User: What is the target, and where does the binder sit?
Target: MRAADRSAIGSAESGLSEELLSPGLTGGFEMIRSVFAPGAESEGLRPARESEHGGVVISGTLILTIGARRFELGTGDSFQFAGQPYAWKNPGEIPTEVIWIVAPPVY
Starting minibinder: QELYKNAESFLIALIEYLEAGDIKYAKRALGYHLRFVPGGQKKSKKFVEENASPEVKEAFKKLFDEIIEERKDDPFFLKRSQ

The two are predicted to dock like this:
């Protein structure tokens, strides 16, 4: 799917902008482009869901808290987790871009 | 699998899947609409009212209520979709 053909759908609430990258609805995972504004931070822990999360930082820095463990991820770093509440923060002064994968899709 | 290009594409898919009886993908289409489209609750209700049969309207209501209940503890989802 071409970038220009994707939906202009997204959310900028809490400084997180999300864009669905998945080209259709029937796949076994969803691909999301997440852009975290400088200083953006989740409001506490996001609840665990029945899916596995993974991704890679394309640019910037992301603090990712998974359960009780804290990880500071820079450009090129990857993560993977399942079944745990999580939180995120962009501690930097530039936007952080992440390609985020969730399997199975859970909206 | 269809390529989706705009917010109405999710709602078109929702109605088509409900007409086909494919509840799994109807629910995913509605869920994505509510997650990624600001004001999606009102937009989905209006679109379905204007474009769907009575049977599809009833099925939509069940799915809509199910998703809202599933996400009742997710204030990001609820606030964004309102």
């Amino acid at each position: 799917m071409r970038a220009a053909d994707r939906s202009a759908i997204g959310s900028a609430e809490s400084g997180l902008s999300e864009e669905l990258l998945s080209p259709g609805l029937t796949g076994g995972f969803e691909m999301i482009r997440s852009v975290f504004a400088p200083g953006a931070e989740s409001e506490g822990l996001r609840p665990a869901r029945e899916s596995e999360h993974g991704g890679v930082v394309i640019s910037g820095t992301l603090i990712l808290t998974i359960g009780a463990r804290r990880f500071e991820l820079g450009t090129g770093d990857s993560f993977q987790f399942a079944g745990q509440p999580y939180a995120w923060k962009n501690p930097g002064e530039i936007p952080t871009e992440v390609i985020w994968i969730v399997a199975p899709p859970v909206y | 699998q269809e390529l989706y290009k705009n917010a109405e594409s999710f709602l078109i898919a929702l109605i088509e899947y409900l007409e086909a009886g494919d509840i799994k993908y109807a629910k995913r289409a509605l869920g994505y609409h509510l997650r990624f489209v600001p004001g999606g609750q009102k937009k989905s209700k209006k679109f379905v009212e204007e474009n769907a049969s009575p049977e599809v309207k009833e099925a939509f209501k069940k799915l809509f209520d199910e998703i809202i209940e599933e996400r009742k503890d997710d204030p990001f989802f609820l606030k964004r979709s309102q």

Model: The target is a cupin domain from Alphaproteobacteria. Its site combines strand residues, including Glu18, Leu20, Glu30 and Ile32, with loops bearing Leu25, Arg46, Arg49 and Tyr107. All structures and binding effects here are computed predictions, not experimental measurements.

User: Label the binder's Phe76→Glu variant as a predicted gain, loss or neutral for binding.

Model: Neutral, so the parent sequence stays. In helix 5, Phe76 rests against target Ser14, Glu43 and Arg46. Glutamate instead touches target Glu13 and lies near the like-charged Glu43. Binder Lys79 gains a salt bridge as Arg80 loses one, so the changes may roughly cancel.

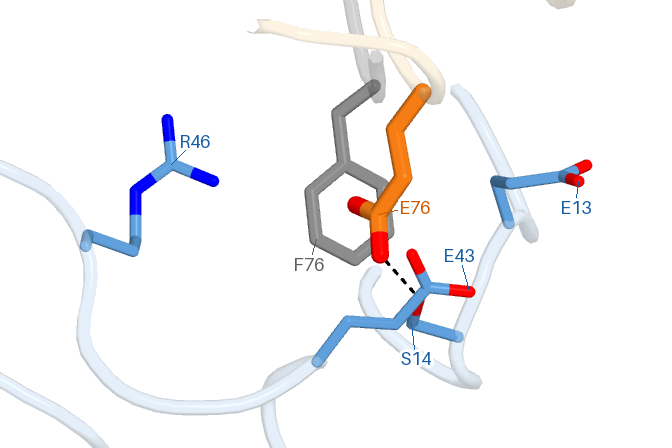
Phe76→Glu near target Glu13, Ser14, Glu43 and Arg46, with the old side chain gray, the new one orange and target residues blue. Here and below, any dashes link polar atoms that lie close in one sampled model; the text follows the consensus of the predictions, so the two can differ.

User: Does Tyr4→Leu + Phe36→Met + Arg80→Lys improve or worsen predicted binding?

Model: It improves it, and this becomes the parent sequence. Loop position 4 moves from target Gly24 and Leu25 to Met1. In helix 2, the flexible Met36 keeps packing on target Glu18, Leu20 and Ile32. In helix 5, Lys80 retains the salt bridge to target Glu18 and adds a hydrogen bond to the Leu16 backbone. No single replacement can take the credit.

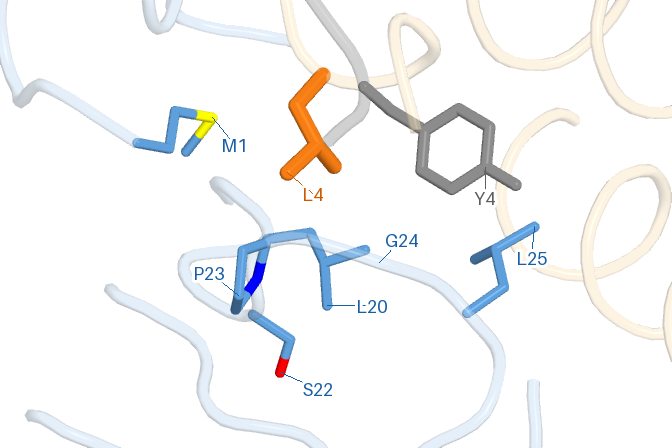
Tyr4→Leu with target Met1, Gly24 and Leu25.

User: Tell me if Tyr25→His + Met36→Phe + Asp74→Ser compromises binding in the model.

Model: Yes, severely. In the parent sequence, binder Tyr25 covers target Leu25 and Thr26, Met36 meets Leu20 and Ile32, and loop residue Asp74 pairs with target Arg46. Serine cannot supply that charge, but the variant has no reliable placement, so the cause stays open.

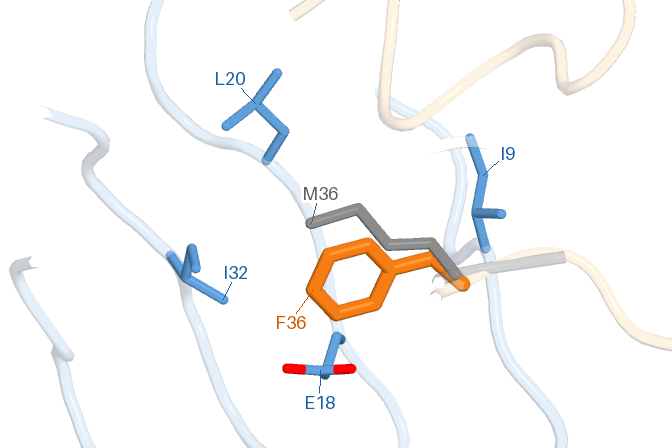
Met36→Phe, overlaid on the parent sequence's pose, with target Glu18, Leu20 and Ile32.

User: On the current parent sequence, is Phe76→Glu a predicted gain, loss or neutral?

Model: A loss. Binder Phe76 now reaches target Leu16 and Trp88 as well as Ser14 and Arg46. Glutamate forms a salt bridge with Arg46 and a hydrogen bond to the Glu43 backbone, but leaves the hydrophobic pair. The ring did not touch that pair in the starting design, which may explain why the same replacement was neutral there.

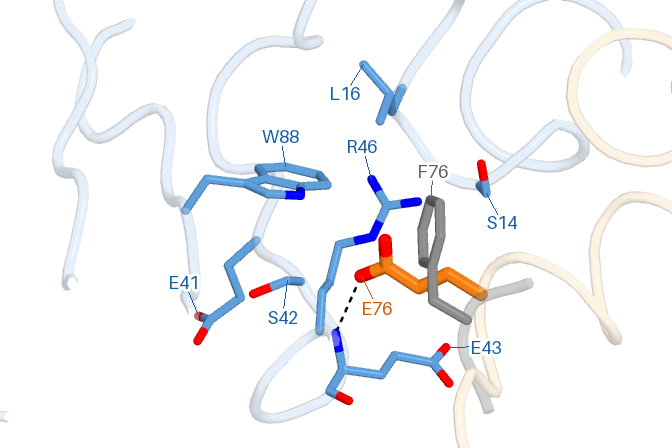
Phe76→Glu among target Leu16, Glu43, Arg46 and Trp88.

User: Is Arg28→Tyr + Met36→Lys + Arg71→Glu expected to improve or worsen binding?

Model: To worsen it greatly, with no dependable pose. Binder Arg28 had hydrogen-bonded to the backbone of target Leu25 and Gly27, and Arg71 to that of Tyr107. Lys36 also brings a charge where methionine met target Leu20 and Ile32. Any of these changes could contribute.

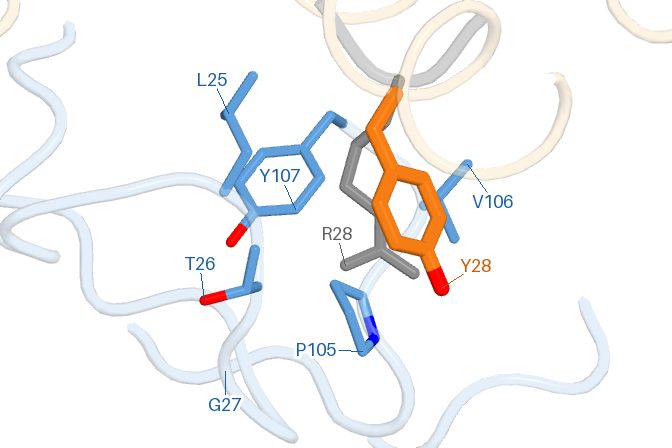
Arg28→Tyr beside target Leu25, Gly27 and Pro105.

User: Tell me if Leu4→Tyr + Met36→Phe + Phe76→Asp compromises predicted binding.

Model: Yes, it does. Binder Tyr4 leaves target Met1 and only grazes Asp5, while Phe36 keeps methionine's partners and adds Glu19. Asp76 gives up target Leu16 and Trp88 and sits near the negative Glu43. That echoes the glutamate result, although this step does not isolate it.

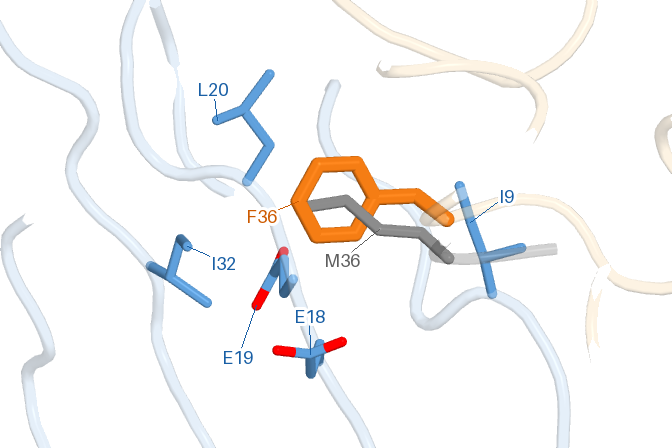
Met36→Phe against target Glu18, Glu19, Leu20 and Ile32.

User: How would you label Arg71→Asn: predicted gain, loss or neutral?

Model: Gain, and it is carried forward. In helix 4, binder Arg71 bonds to the backbone of target Tyr107 but holds a positive charge near Arg46 and Arg49. Neutral asparagine hydrogen-bonds to both Arg49 and Tyr107. It probably helps by removing repulsion while remaining a polar partner.

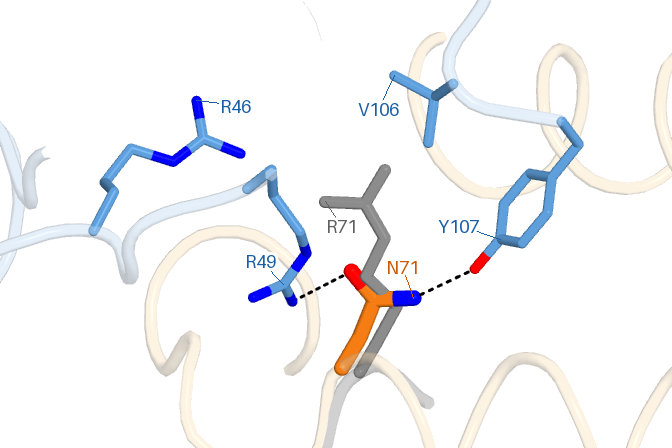
Arg71→Asn with target Arg46, Arg49 and Tyr107.

User: Can you tell me whether Met36→Phe + Asn71→Arg + Phe76→Tyr improves or worsens modelled binding?

Model: It worsens it sharply, and the binder shifts. Phe36 packs much as methionine did, but Arg71 restores the like charge beside target Arg49. Tyr76 hydrogen-bonds to the target Leu16 backbone while losing Ser14, Arg46 and Trp88. Undoing the previous step likely accounts for some of the drop.

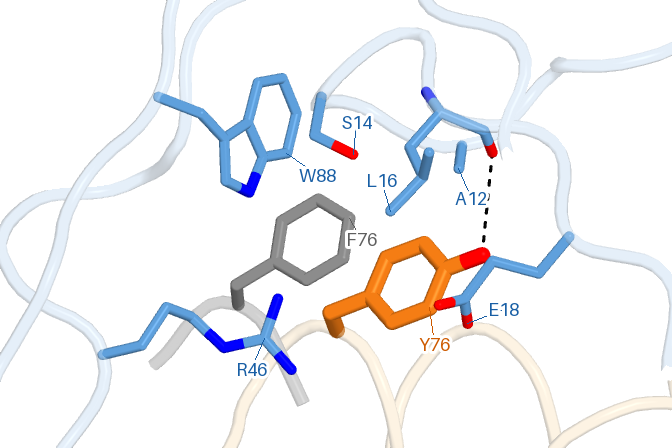
Phe76→Tyr near target Ser14, Leu16, Arg46 and Trp88.

User: Is Glu70→Met predicted to compromise binding?

Model: Yes, it is. Binder Glu70, in helix 4, hydrogen-bonds to target Tyr107. Methionine keeps the backbone-mediated bond to target Arg49 but merely packs on Tyr107, suggesting that nonpolar contact is a poor substitute here.

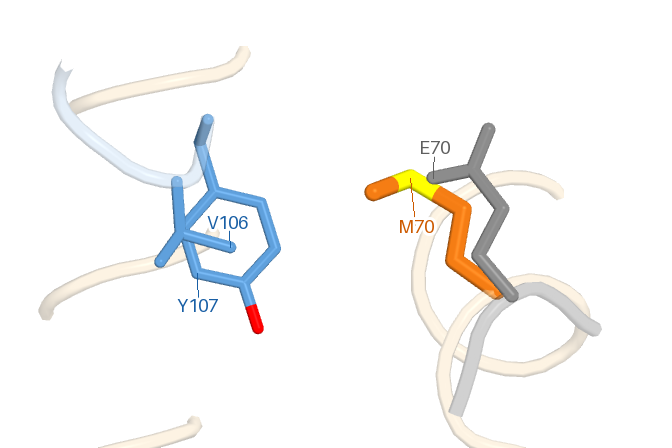
Glu70→Met beside target Val106 and Tyr107.

User: Label Ile67→Trp as an expected gain, loss or neutral.

Model: A large loss. Both side chains pack on target Tyr107 from helix 4. With tryptophan, however, binder Lys27 and Glu70 lose their contacts with that tyrosine, and Asn71 loses its bond to target Arg49. The bulky ring seems to disturb its neighbors.

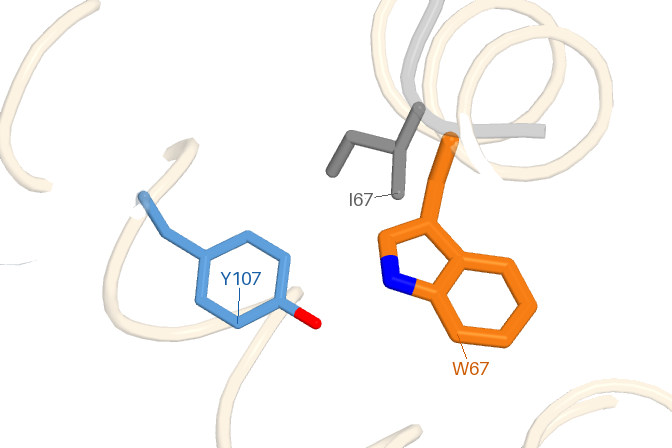
Ile67→Trp against target Tyr107.

User: Does Arg28→Tyr alone improve or worsen predicted binding?

Model: It worsens it greatly, and no convincing complex emerges. From helix 2, binder Arg28 bonds to the backbone of target Leu25 and Gly27 and lies against Pro105 and Tyr107. Tyrosine presumably cannot reproduce arginine's several hydrogen-bond donors. This replacement could by itself explain the earlier triple variant that contained it.

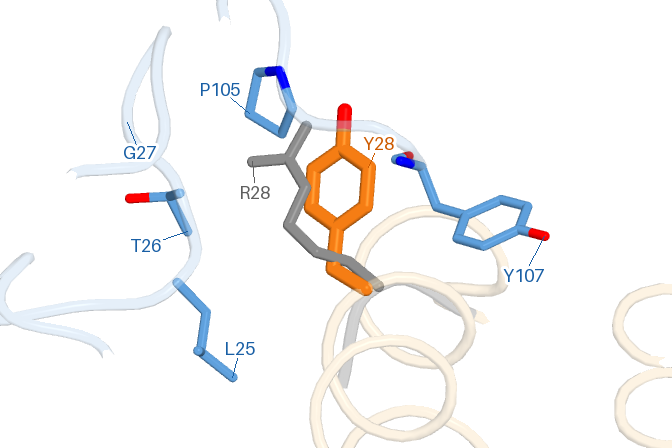
Arg28→Tyr, overlaid on the parent sequence's pose, with target Leu25, Gly27, Pro105 and Tyr107.

User: Tell me if Arg28→Gln compromises modelled binding.

Model: Yes, heavily. Glutamine bonds to the backbone of target Pro105 and abandons Leu25 and Gly27. Polarity alone appears insufficient: both replacements at this binder position point to a need for arginine's reach and charged tip.

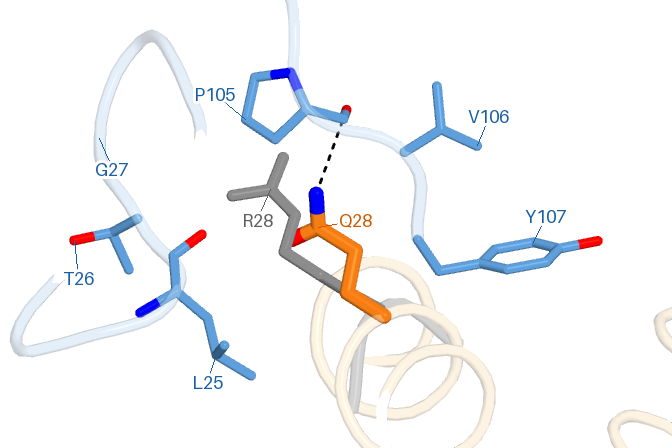
Arg28→Gln among target Leu25, Gly27 and Pro105.

User: Would Asp74→Glu count as a predicted gain, loss or neutral?

Model: A large loss. Binder Asp74 forms a salt bridge with target Arg46, whereas the longer glutamate pairs with Arg49. The pose moves, and binder Phe76 comes away from target Leu16 and Trp88. The charge is unchanged, so length probably matters in this loop.

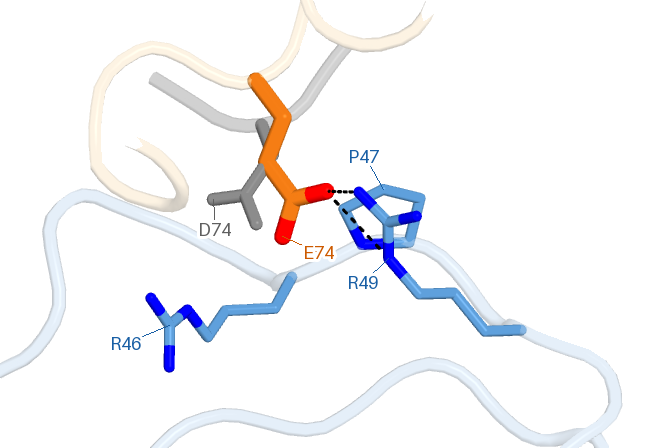
Asp74→Glu with target Arg46, Pro47 and Arg49.

User: Should we expect Glu70→Arg to improve or worsen binding?

Model: To worsen it considerably. Arginine gains a salt bridge to target Glu50 but brings positive charge close to Arg49. Binder positions 70 and 71 both lose their hydrogen bonds to target Tyr107. As with methionine, the missing bond is a likely cost, here compounded by repulsion.

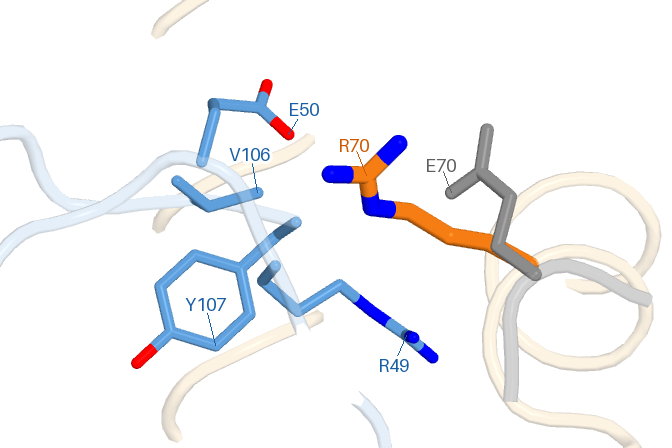
Glu70→Arg near target Arg49, Glu50 and Tyr107.

User: Does Tyr25→Leu compromise predicted binding?

Model: No, it is about the same, and the parent sequence keeps tyrosine. In helix 2, binder Tyr25 touches target Leu25 and Thr26, while leucine touches only Thr26. The aromatic ring seems dispensable.

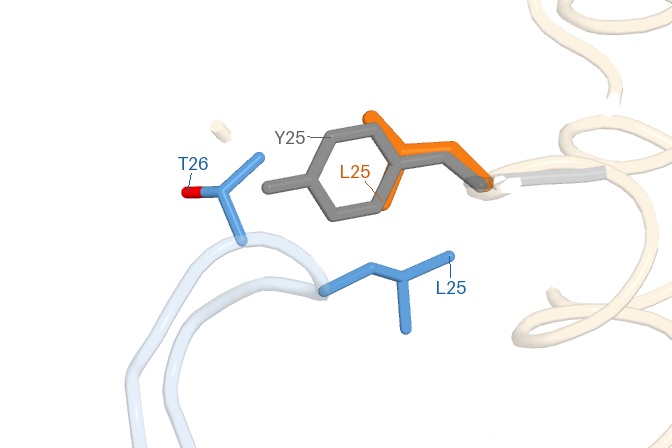
Tyr25→Leu beside target Leu25 and Thr26.

User: Label Pro75→Ala as a modelled gain, loss or neutral.

Model: Gain, and it joins the parent sequence. Either residue only brushes target Glu43, so the contacts do not explain the result. Alanine may suit the binder's helix 5 better, but that is conjecture.

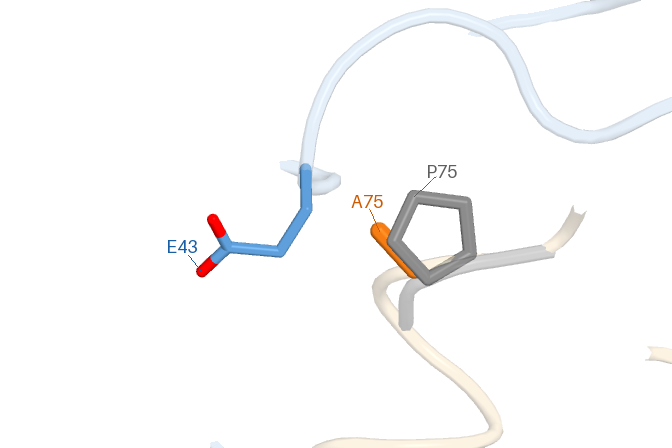
Pro75→Ala near target Glu43.

User: Can you tell me whether Ala20→Asn + Phe76→Asp + Lys79→Ala improves or worsens predicted binding?

Model: It worsens it greatly. Binder position 20, in helix 1, has no lasting target contact either way. Asp76 bonds to the target Glu43 backbone but leaves Leu16 and Trp88, and Ala79 forfeits lysine's salt bridge to Glu43. The helix 5 changes are plausible causes, though their shares are unknown.

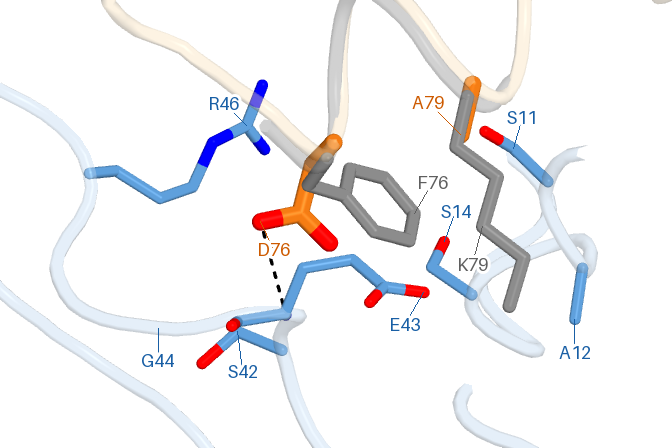
Phe76→Asp + Lys79→Ala with target Ser14, Ser42, Glu43 and Arg46.

User: Tell me if Asp74→Val compromises binding in the model.

Model: Yes, severely. Valine loses the salt bridge to target Arg46 and the packing on Pro47, and binder Phe76 again parts from target Trp88. Together with the glutamate result, this suggests that a short acid helps position the adjoining helix.

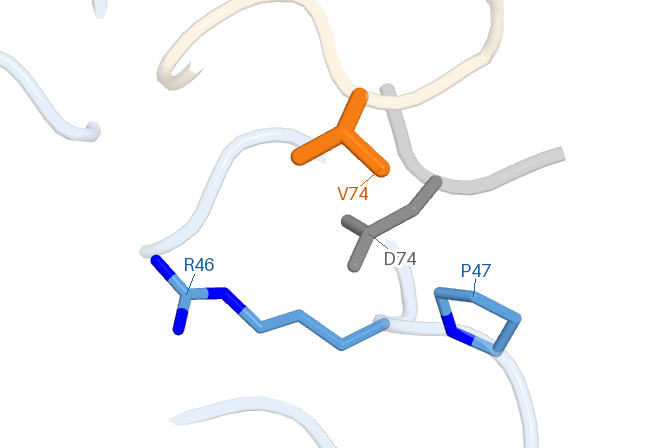
Asp74→Val beside target Arg46 and Pro47.

User: Which design is best overall?

Model: The one carrying Tyr4→Leu + Phe36→Met + Arg71→Asn + Pro75→Ala + Arg80→Lys. It is predicted to bind far better than the starting design, with a confidently modelled interface.
Final sequence: QELLKNAESFLIALIEYLEAGDIKYAKRALGYHLRMVPGGQKKSKKFVEENASPEVKEAFKKLFDEIIEENKDDAFFLKKSQ

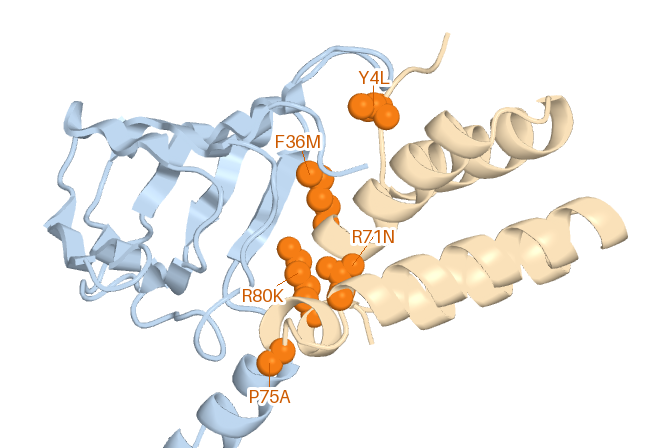
The final complex, with the target pale blue, the binder pale orange and side chains that differ from the start as orange spheres.

User: What does this target want from a binder?

Model: The predictions favor arginine at binder position 28, bonding to the backbone of target Leu25 and Gly27. Around target Tyr107 and Arg49, they favor a compact hydrophobe at 67, glutamate at 70 and neutral, polar asparagine at 71. They also favor aspartate at 74 for target Arg46, alanine over proline at 75, and phenylalanine at 76 against target Leu16 and Trp88.

Other contacts are less directly tested. Binder Phe10, Tyr32 and Met36 cover target Leu20, while binder Arg35, Lys79 and Lys80 pair with target Glu30, Glu43 and Glu18, respectively. Binder position 25 accepts tyrosine or leucine.

The predictions argue against replacing binder Arg28, adding bulk at 67, placing positive charge at 70 or 71, lengthening or neutralizing the acid at 74, and putting an acid at 76 once its ring reaches the hydrophobic patch.